Nanobody mutations against an NTF2 family protein from Kineosporia

The target is a nuclear transport factor 2 (NTF2) family protein from Kineosporia, or possibly one domain of it.

Target sequence: MMSSVLEDLVQASTVSPVAMREVLARYLADEIEVRHQPADPTDGVYPAKTLLEALAQREELFTTLMPDYAETSRVSGDGDEITVELNLTGTLPDGTAIDVRGTDVVLVREGRIVRLTGSFDAEQMRPLVQALQG

Starting nanobody: DVQLVESGGGSVQAGGSLRLSCAASGRTSNIFALAWFRQAPGKEREFVVAISFLSFMISYADSVKGRFTISVDNAKDTVYLQMNSLKPEDTAVYYCAADLDGTASADELEYWGLGTQVTVSS

Folding the sequences together gives this model.
């Protein structure tokens, strides 16, 4: 029995963010479309390696800023369109609590991930963005 | 409000390099993304590169990939554009633009600098 993108993502979501990135590394097409809702000036097509490096760098940055940083996920959908619900939590150095909810929609074609569409609440993200700029 | 001021423009021979700066002032803590655009005489403004502080992605126009590099100095609220292997086709006024609401595509940016001229001669 061959594993599917959905089955592997569901299992990885119960393990760790690293496990989730490992599933992405296995299934990403060579080039992947990255979109956001609302739109972001960086929406576009990327080599898979570039996306994986960006996700790892983001986690390292957040963990450095917030030693209690945690990321949890819940995966649902079907074999062609998978929804990953994300919750990012942590405490900024000034004591502000971070609790950001987001959603990634994963589009699958021919067993490969060809598009990610991310959605987040900019106001929930704002304290984190501000802390990274200060 | 945020103010964006570009600098570092000038004249250079083909194959040369220039480094542009975009200094942000005012409510800079509200910036979710910064982008560079350029406009040659008689042409529409075109996208060059953007960096997002939400997604941590960098997107380059195909015409500049491998030659241009964006970087950020968070301590100075400054974004740089390193331009190498310049061609006459890169001649333009270069503009810095910002997204303060976390909702703008590249076509919807509301905050712009006045631009800096880059001239590449053969």
């Amino acid at each position: 029995m061959m594993s599917s993108v959905l089955e592997d993502l569901v299992q990885a979501s119960t393990v760790s963010p690293v496990a989730m990135r490992e599933v992405l590394a296995r299934y990403l097409a060579d080039e992947i479309e990255v979109r956001h809702q609302p739109a972001d000036p960086t929406d576009g097509v990327y080599p898979a390696k570039t996306l994986l490096e960006a996700l790892a760098q983001r986690e390292e940055l957040f963990t450095t800023l917030m030693p209690d940083y945690a990321e949890t996920s819940r995966v649902s959908g079907d074999g062609d369109e998978i929804t990953v619900e994300l919750n990012l939590t942590g405490t900024l150095p000034d004591g502000t609590a971070i609790d950001v909810r987001g959603t990634d929609v994963v589009l699958v074609r021919e067993g490969r991930i060809v598009r990610l569409t991310g959605s987040f609440d900019a106001e929930q993200m704002r304290p984190l963005v501000q802390a990274l700029q200060g | 409000d945020v103010q964006l001021v570009e600098s570092g423009g000038g004249s250079v021979q083909a194959g040369g390099s220039l480094r542009l700066s975009c200094a942000a002032s005012g409510r800079t803590s509200n910036i979710f993304a910064l982008a560079w655009f350029r406009q040659a005489p008689g042409k529409e403004r075109e996208f060059v590169v953007a960096i997002s502080f939400l997604s941590f992605m960098i997107s380059y126009a195909d015409s500049v990939k491998g030659r241009f590099t964006i970087s950020v100095d968070n301590a100075k609220d400054t974004v740089y554009l390193q331009m190498n292997s310049l061609k006459p086709e890169d001649t333009a006024v270069y503009y810095c633009a910002a997204d303060l609401d976390g909702t703008a595509s590249a076509d919807e940016l509301e905050y712009w600098g006045l631009g800096t001229q880059v001239t590449v001669s053969s």

The site combines a target loop (P38 to T42), neighboring strand residues (V34, H36, Y46) and helical surfaces running from L51 to F62 and from A122 to Q133. Numbering is sequential along each chain and follows no antibody scheme. All structures and binding effects here are computed and would need checking by experiment. Each trial mutates the nanobody and is compared with the current lead, initially the starting design.

1. What does D99→I do in CDR3? It is expected to reduce affinity. Isoleucine rests against target P41, which aspartate only grazed, and nanobody D101 gains a salt bridge to target R126. However, nanobody S55 and M57 lose their hold on target T42, and T103 leaves target P38, which may outweigh the gains.

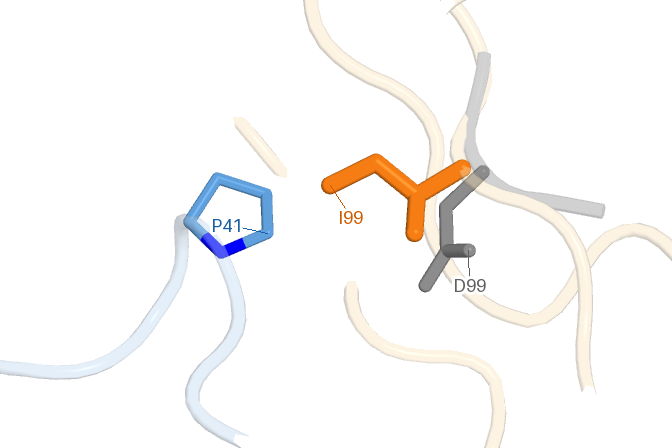
D99→I beside target P41, with the old side chain in gray, the new one in orange and target residues in blue. In every panel, a dashed line is a polar contact in that particular model; some don't hold up in repeat predictions, and the text doesn't count them.

2. How do S52→Q and L54→W in CDR2 fare with G102→M in CDR3? Predicted affinity is about unchanged. Q52 adds a hydrogen bond to target H36, W54 reaches beyond target M125 to R58, F120 and V129, and M102 meets target A122 and M125. Meanwhile, nanobody F32 leaves target A122, F56 leaves target F62, and S55 loses its bond to target T42. Gains and losses may cancel, and the starting design stays.

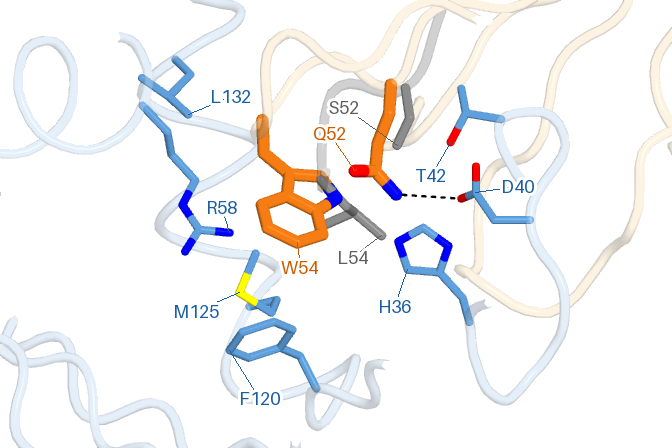
L54→W and S52→Q with target H36, D40, T42, R58, F120 and M125.

3. What comes of combining N30→D in CDR1, F56→L in CDR2 and S105→G in CDR3? This design is predicted to bind better and becomes the current lead. D30 keeps a hydrogen bond to target Q130 and engages target R126 through a salt bridge and a backbone hydrogen bond. L56 retains target R58 but gives up L61, F62 and L132, while position 105 remains peripheral. Charge pairing is a plausible benefit, despite nanobody R27 now lying near R126, but no mutation is tested alone.

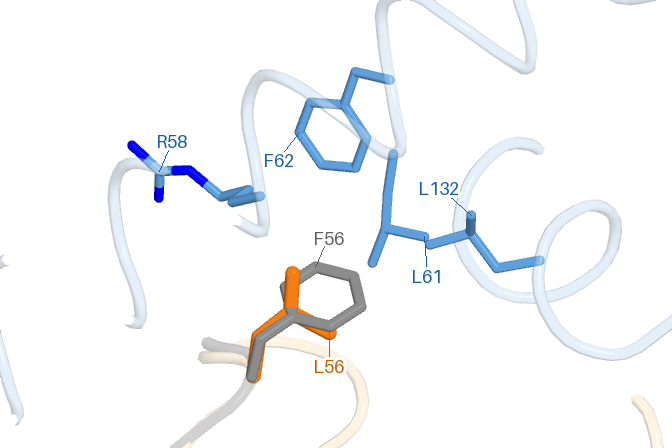
F56→L with target R58, L61, F62 and L132.

4. What happens with I31→L in CDR1? The nanobody is predicted to bind worse. Either residue makes a backbone hydrogen bond with target Q133, but neighboring D30 loses its backbone bond to target R126. Moving the side chain's branch point may subtly reshape CDR1.

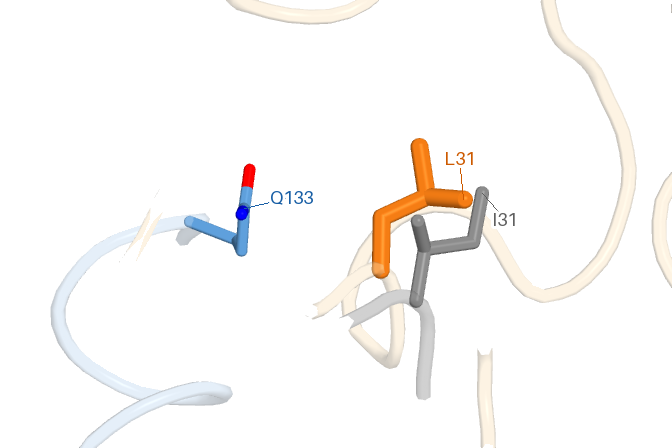
I31→L beside target Q133.

5. How does M57→Y in CDR2 compare? It is expected to leave affinity much as it is, so methionine stays. Tyrosine keeps the contacts with target T42, Y46, L51 and A54 and adds V34 and H36. This patch seems to have room for a ring without rewarding it.

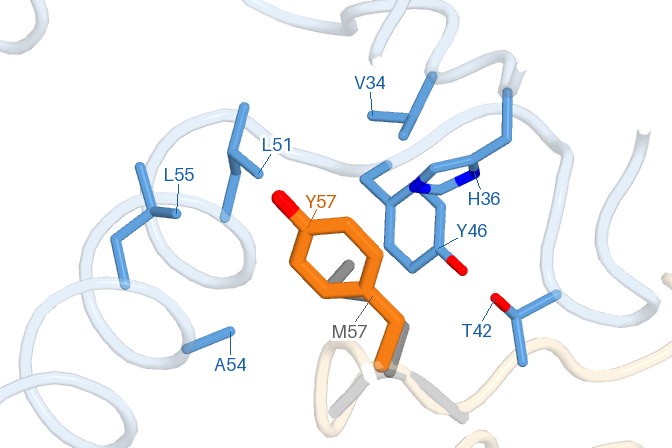
M57→Y with target V34, H36, T42, Y46, L51 and A54.

6. What is the effect of G105→Q in CDR3? Affinity is expected to fall. Glutamine leans on target A39, which glycine hardly reached, but nanobody D30, S52 and S55 lose hydrogen bonds to target R126, D40 and T42, respectively. Extra bulk beside the target loop may shift how the nanobody sits.

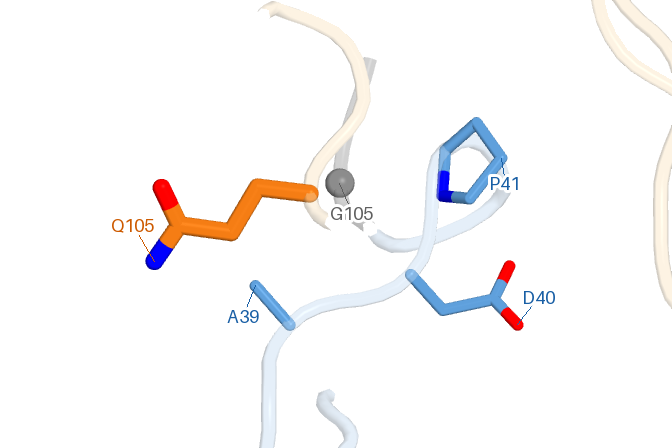
G105→Q with target A39, D40 and P41.

7. What about T28→Q in CDR1 with L100→I and T103→K in CDR3? Together they are expected to reduce affinity. Position 28 loses its faint contact with target Q133, I100 lacks leucine's backbone bond to target R126, and K103 only brushes target P38, where threonine sat firmly. Nanobody D30 also loses its backbone bond to R126, and S55 switches from target T42 to H36. The cost cannot be assigned to any one mutation.

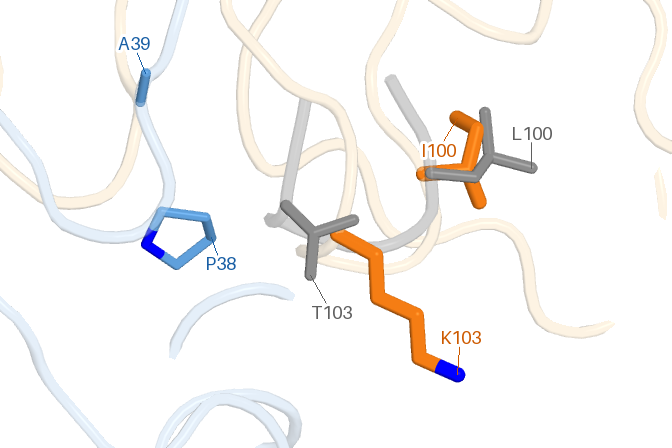
T103→K and L100→I with target P38 and A39.

8. How does the nanobody take T28→W, S52→Y and L100→V, one in each CDR? It is predicted to bind far worse. No reliable bound arrangement emerges, so the new contacts are unknown. In the current lead, S52 bonds to target D40 and L100 to target R126. Tyrosine may crowd the target loop, though the other mutations could also contribute.

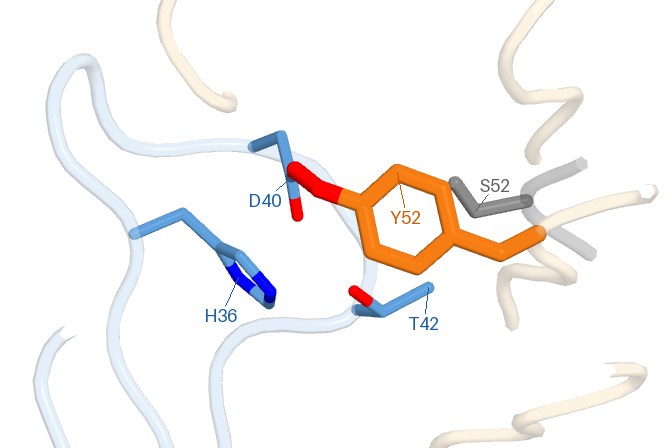
S52→Y with target H36, D40 and T42.

9. What follows from I31→P in CDR1, S55→I in CDR2 and T103→P in CDR3? They are expected to reduce affinity sharply. P31 keeps the backbone bond with target Q133, and P103 touches target P38 and A122. I55 lies against target H36 but has no hydroxyl to bond with T42, and nanobody D30 loses both its salt bridge and its backbone bond to target R126. These polar losses are a likely cause, perhaps helped along by proline constraining CDR1.

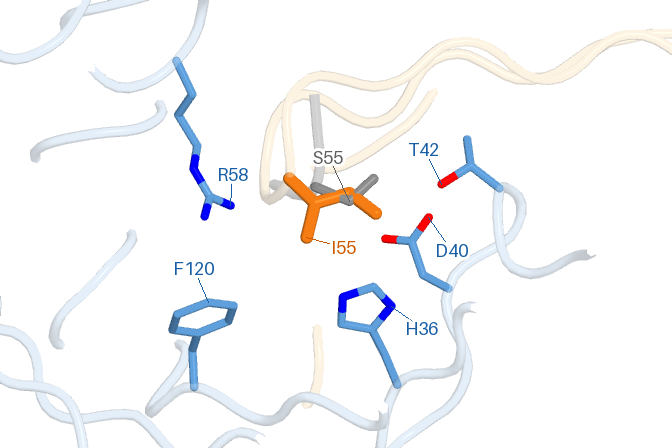
S55→I with target H36, D40, T42, R58 and F120.

10. What does S52→L do in CDR2? The design is predicted to bind much worse, and its placement on the target is uncertain. Serine hydrogen-bonds to target D40 and nestles against T42. Leucine's side chain cannot make that bond and probably suits this polar spot poorly.

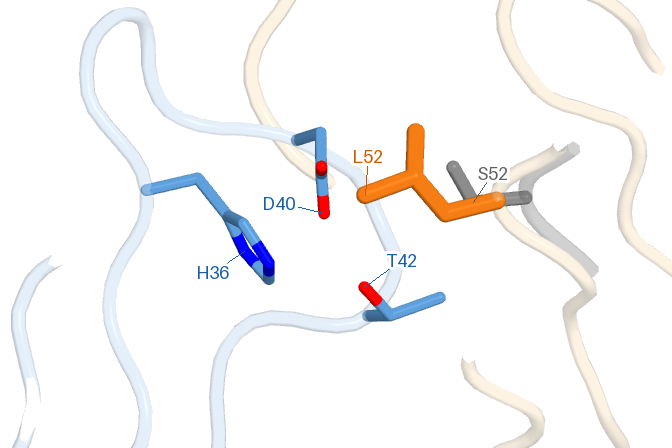
S52→L with target H36, D40 and T42.

11. How does F53→Y in CDR2 fare? It is expected to enhance affinity and joins the current lead. The ring still lies against target Q133 and now also meets V129, although nanobody S52 eases away from target T42. No hydrogen bond appears for the added hydroxyl, so the benefit may come from a closer fit along the helix.

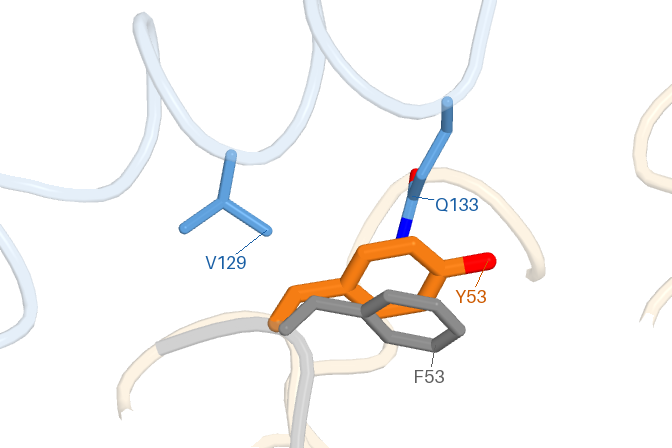
F53→Y with target V129 and Q133.

12. What is the result of S52→K in CDR2? Predicted binding is far worse. Lysine forms a salt bridge with target D40 and a hydrogen bond with H36, yet nanobody D30 loses its backbone bond to target R126, Y53 leaves target V129, and S55 loses its bond to target T42. Fitting in the long, charged side chain seems to disturb more than it adds.

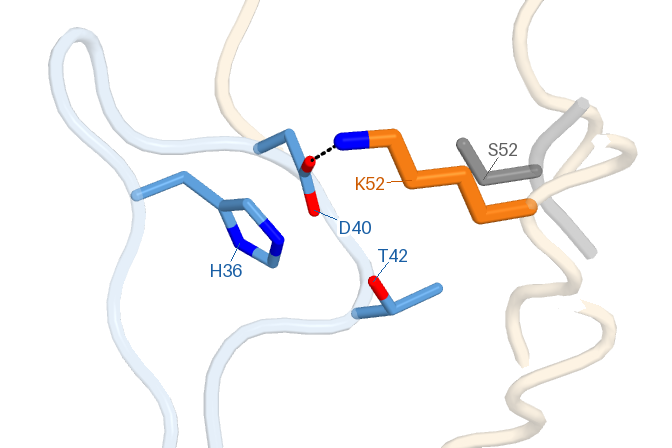
S52→K with target H36, D40 and T42.

13. Where does I31→V in CDR1 leave the design? It is predicted to bind about as well, and isoleucine is kept. The backbone bond with target Q133 persists. Valine, like isoleucine and unlike leucine, branches next to the backbone, which may preserve the loop's shape.

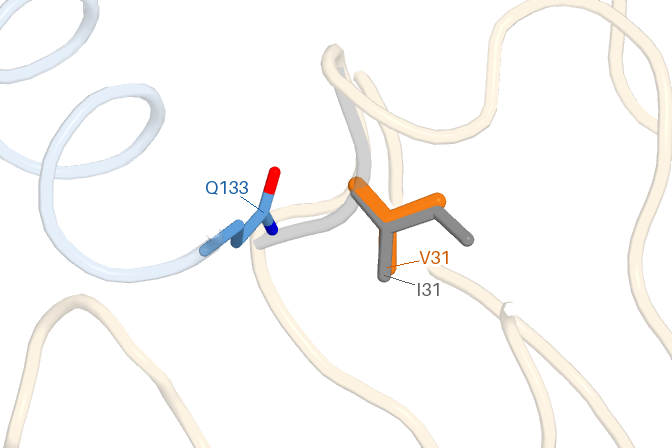
I31→V beside target Q133.

14. What happens with L54→K in CDR2? The nanobody is predicted to bind better, making this the current lead. Leucine rested on target M125, whereas lysine lies along target D40 and hydrogen-bonds to the backbone of P38 and A39. Nanobody S29 also gains a backbone bond with target Q133, and A106 meets target P41. Lysine's amino group plausibly suits the loop's carbonyl oxygens and nearby negative charge.

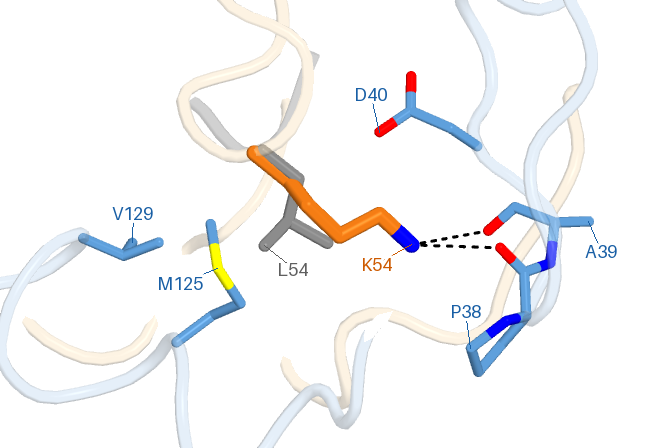
L54→K with target P38, A39, D40, M125 and V129.

15. What does L56→I do in CDR2? It is expected to make little difference to affinity, so leucine stays. In the current lead, L56 touches target R58, L61 and F62; isoleucine keeps R58 and L61, while nanobody M57 trades target L51 for T42. The patch appears to accept either shape.

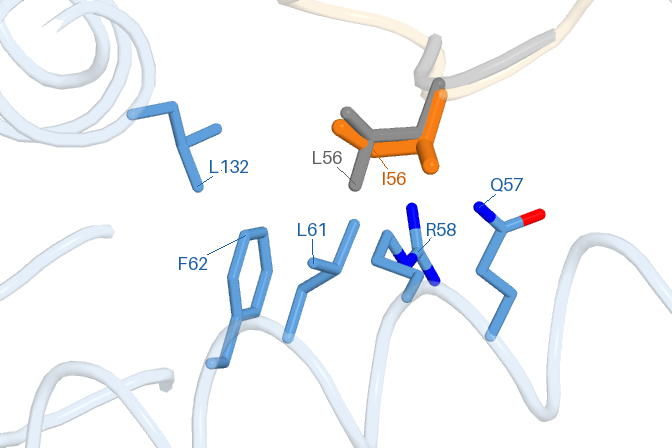
L56→I with target Q57, R58, L61, F62 and L132.

The best design overall comes from trial 14. It carries N30→D, F53→Y, L54→K, F56→L and S105→G, and is predicted to bind far better than the start, with a confidently modelled interface.

Final nanobody: DVQLVESGGGSVQAGGSLRLSCAASGRTSDIFALAWFRQAPGKEREFVVAISYKSLMISYADSVKGRFTISVDNAKDTVYLQMNSLKPEDTAVYYCAADLDGTAGADELEYWGLGTQVTVSS

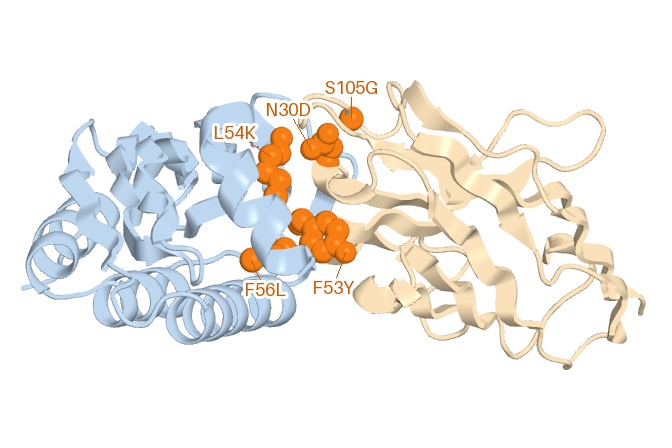
The final complex, with the target in pale blue, the nanobody in pale orange and side chains that differ from the start as orange spheres.

What does this target want from a binder? Along the helix bearing target R126, V129 and Q133, the predictions favor an acidic residue at nanobody position 30, isoleucine or valine at 31, and the aromatic F32 and Y53. At the target's P38 to T42 loop, they favor small hydroxyl side chains at nanobody 52 and 55, lysine at 54, and glycine over glutamine at 105. Nanobody positions 56 and 57 cover more forgiving, largely hydrophobic patches, accepting leucine or isoleucine at 56 and methionine or tyrosine at 57.

The predictions disfavor leucine or lysine at nanobody 52, leucine at 31 and isoleucine at 99. They also argue against adding contacts at the expense of existing hydrogen bonds: every trial that loses the backbone bond between nanobody D30 and target R126 is predicted to bind worse.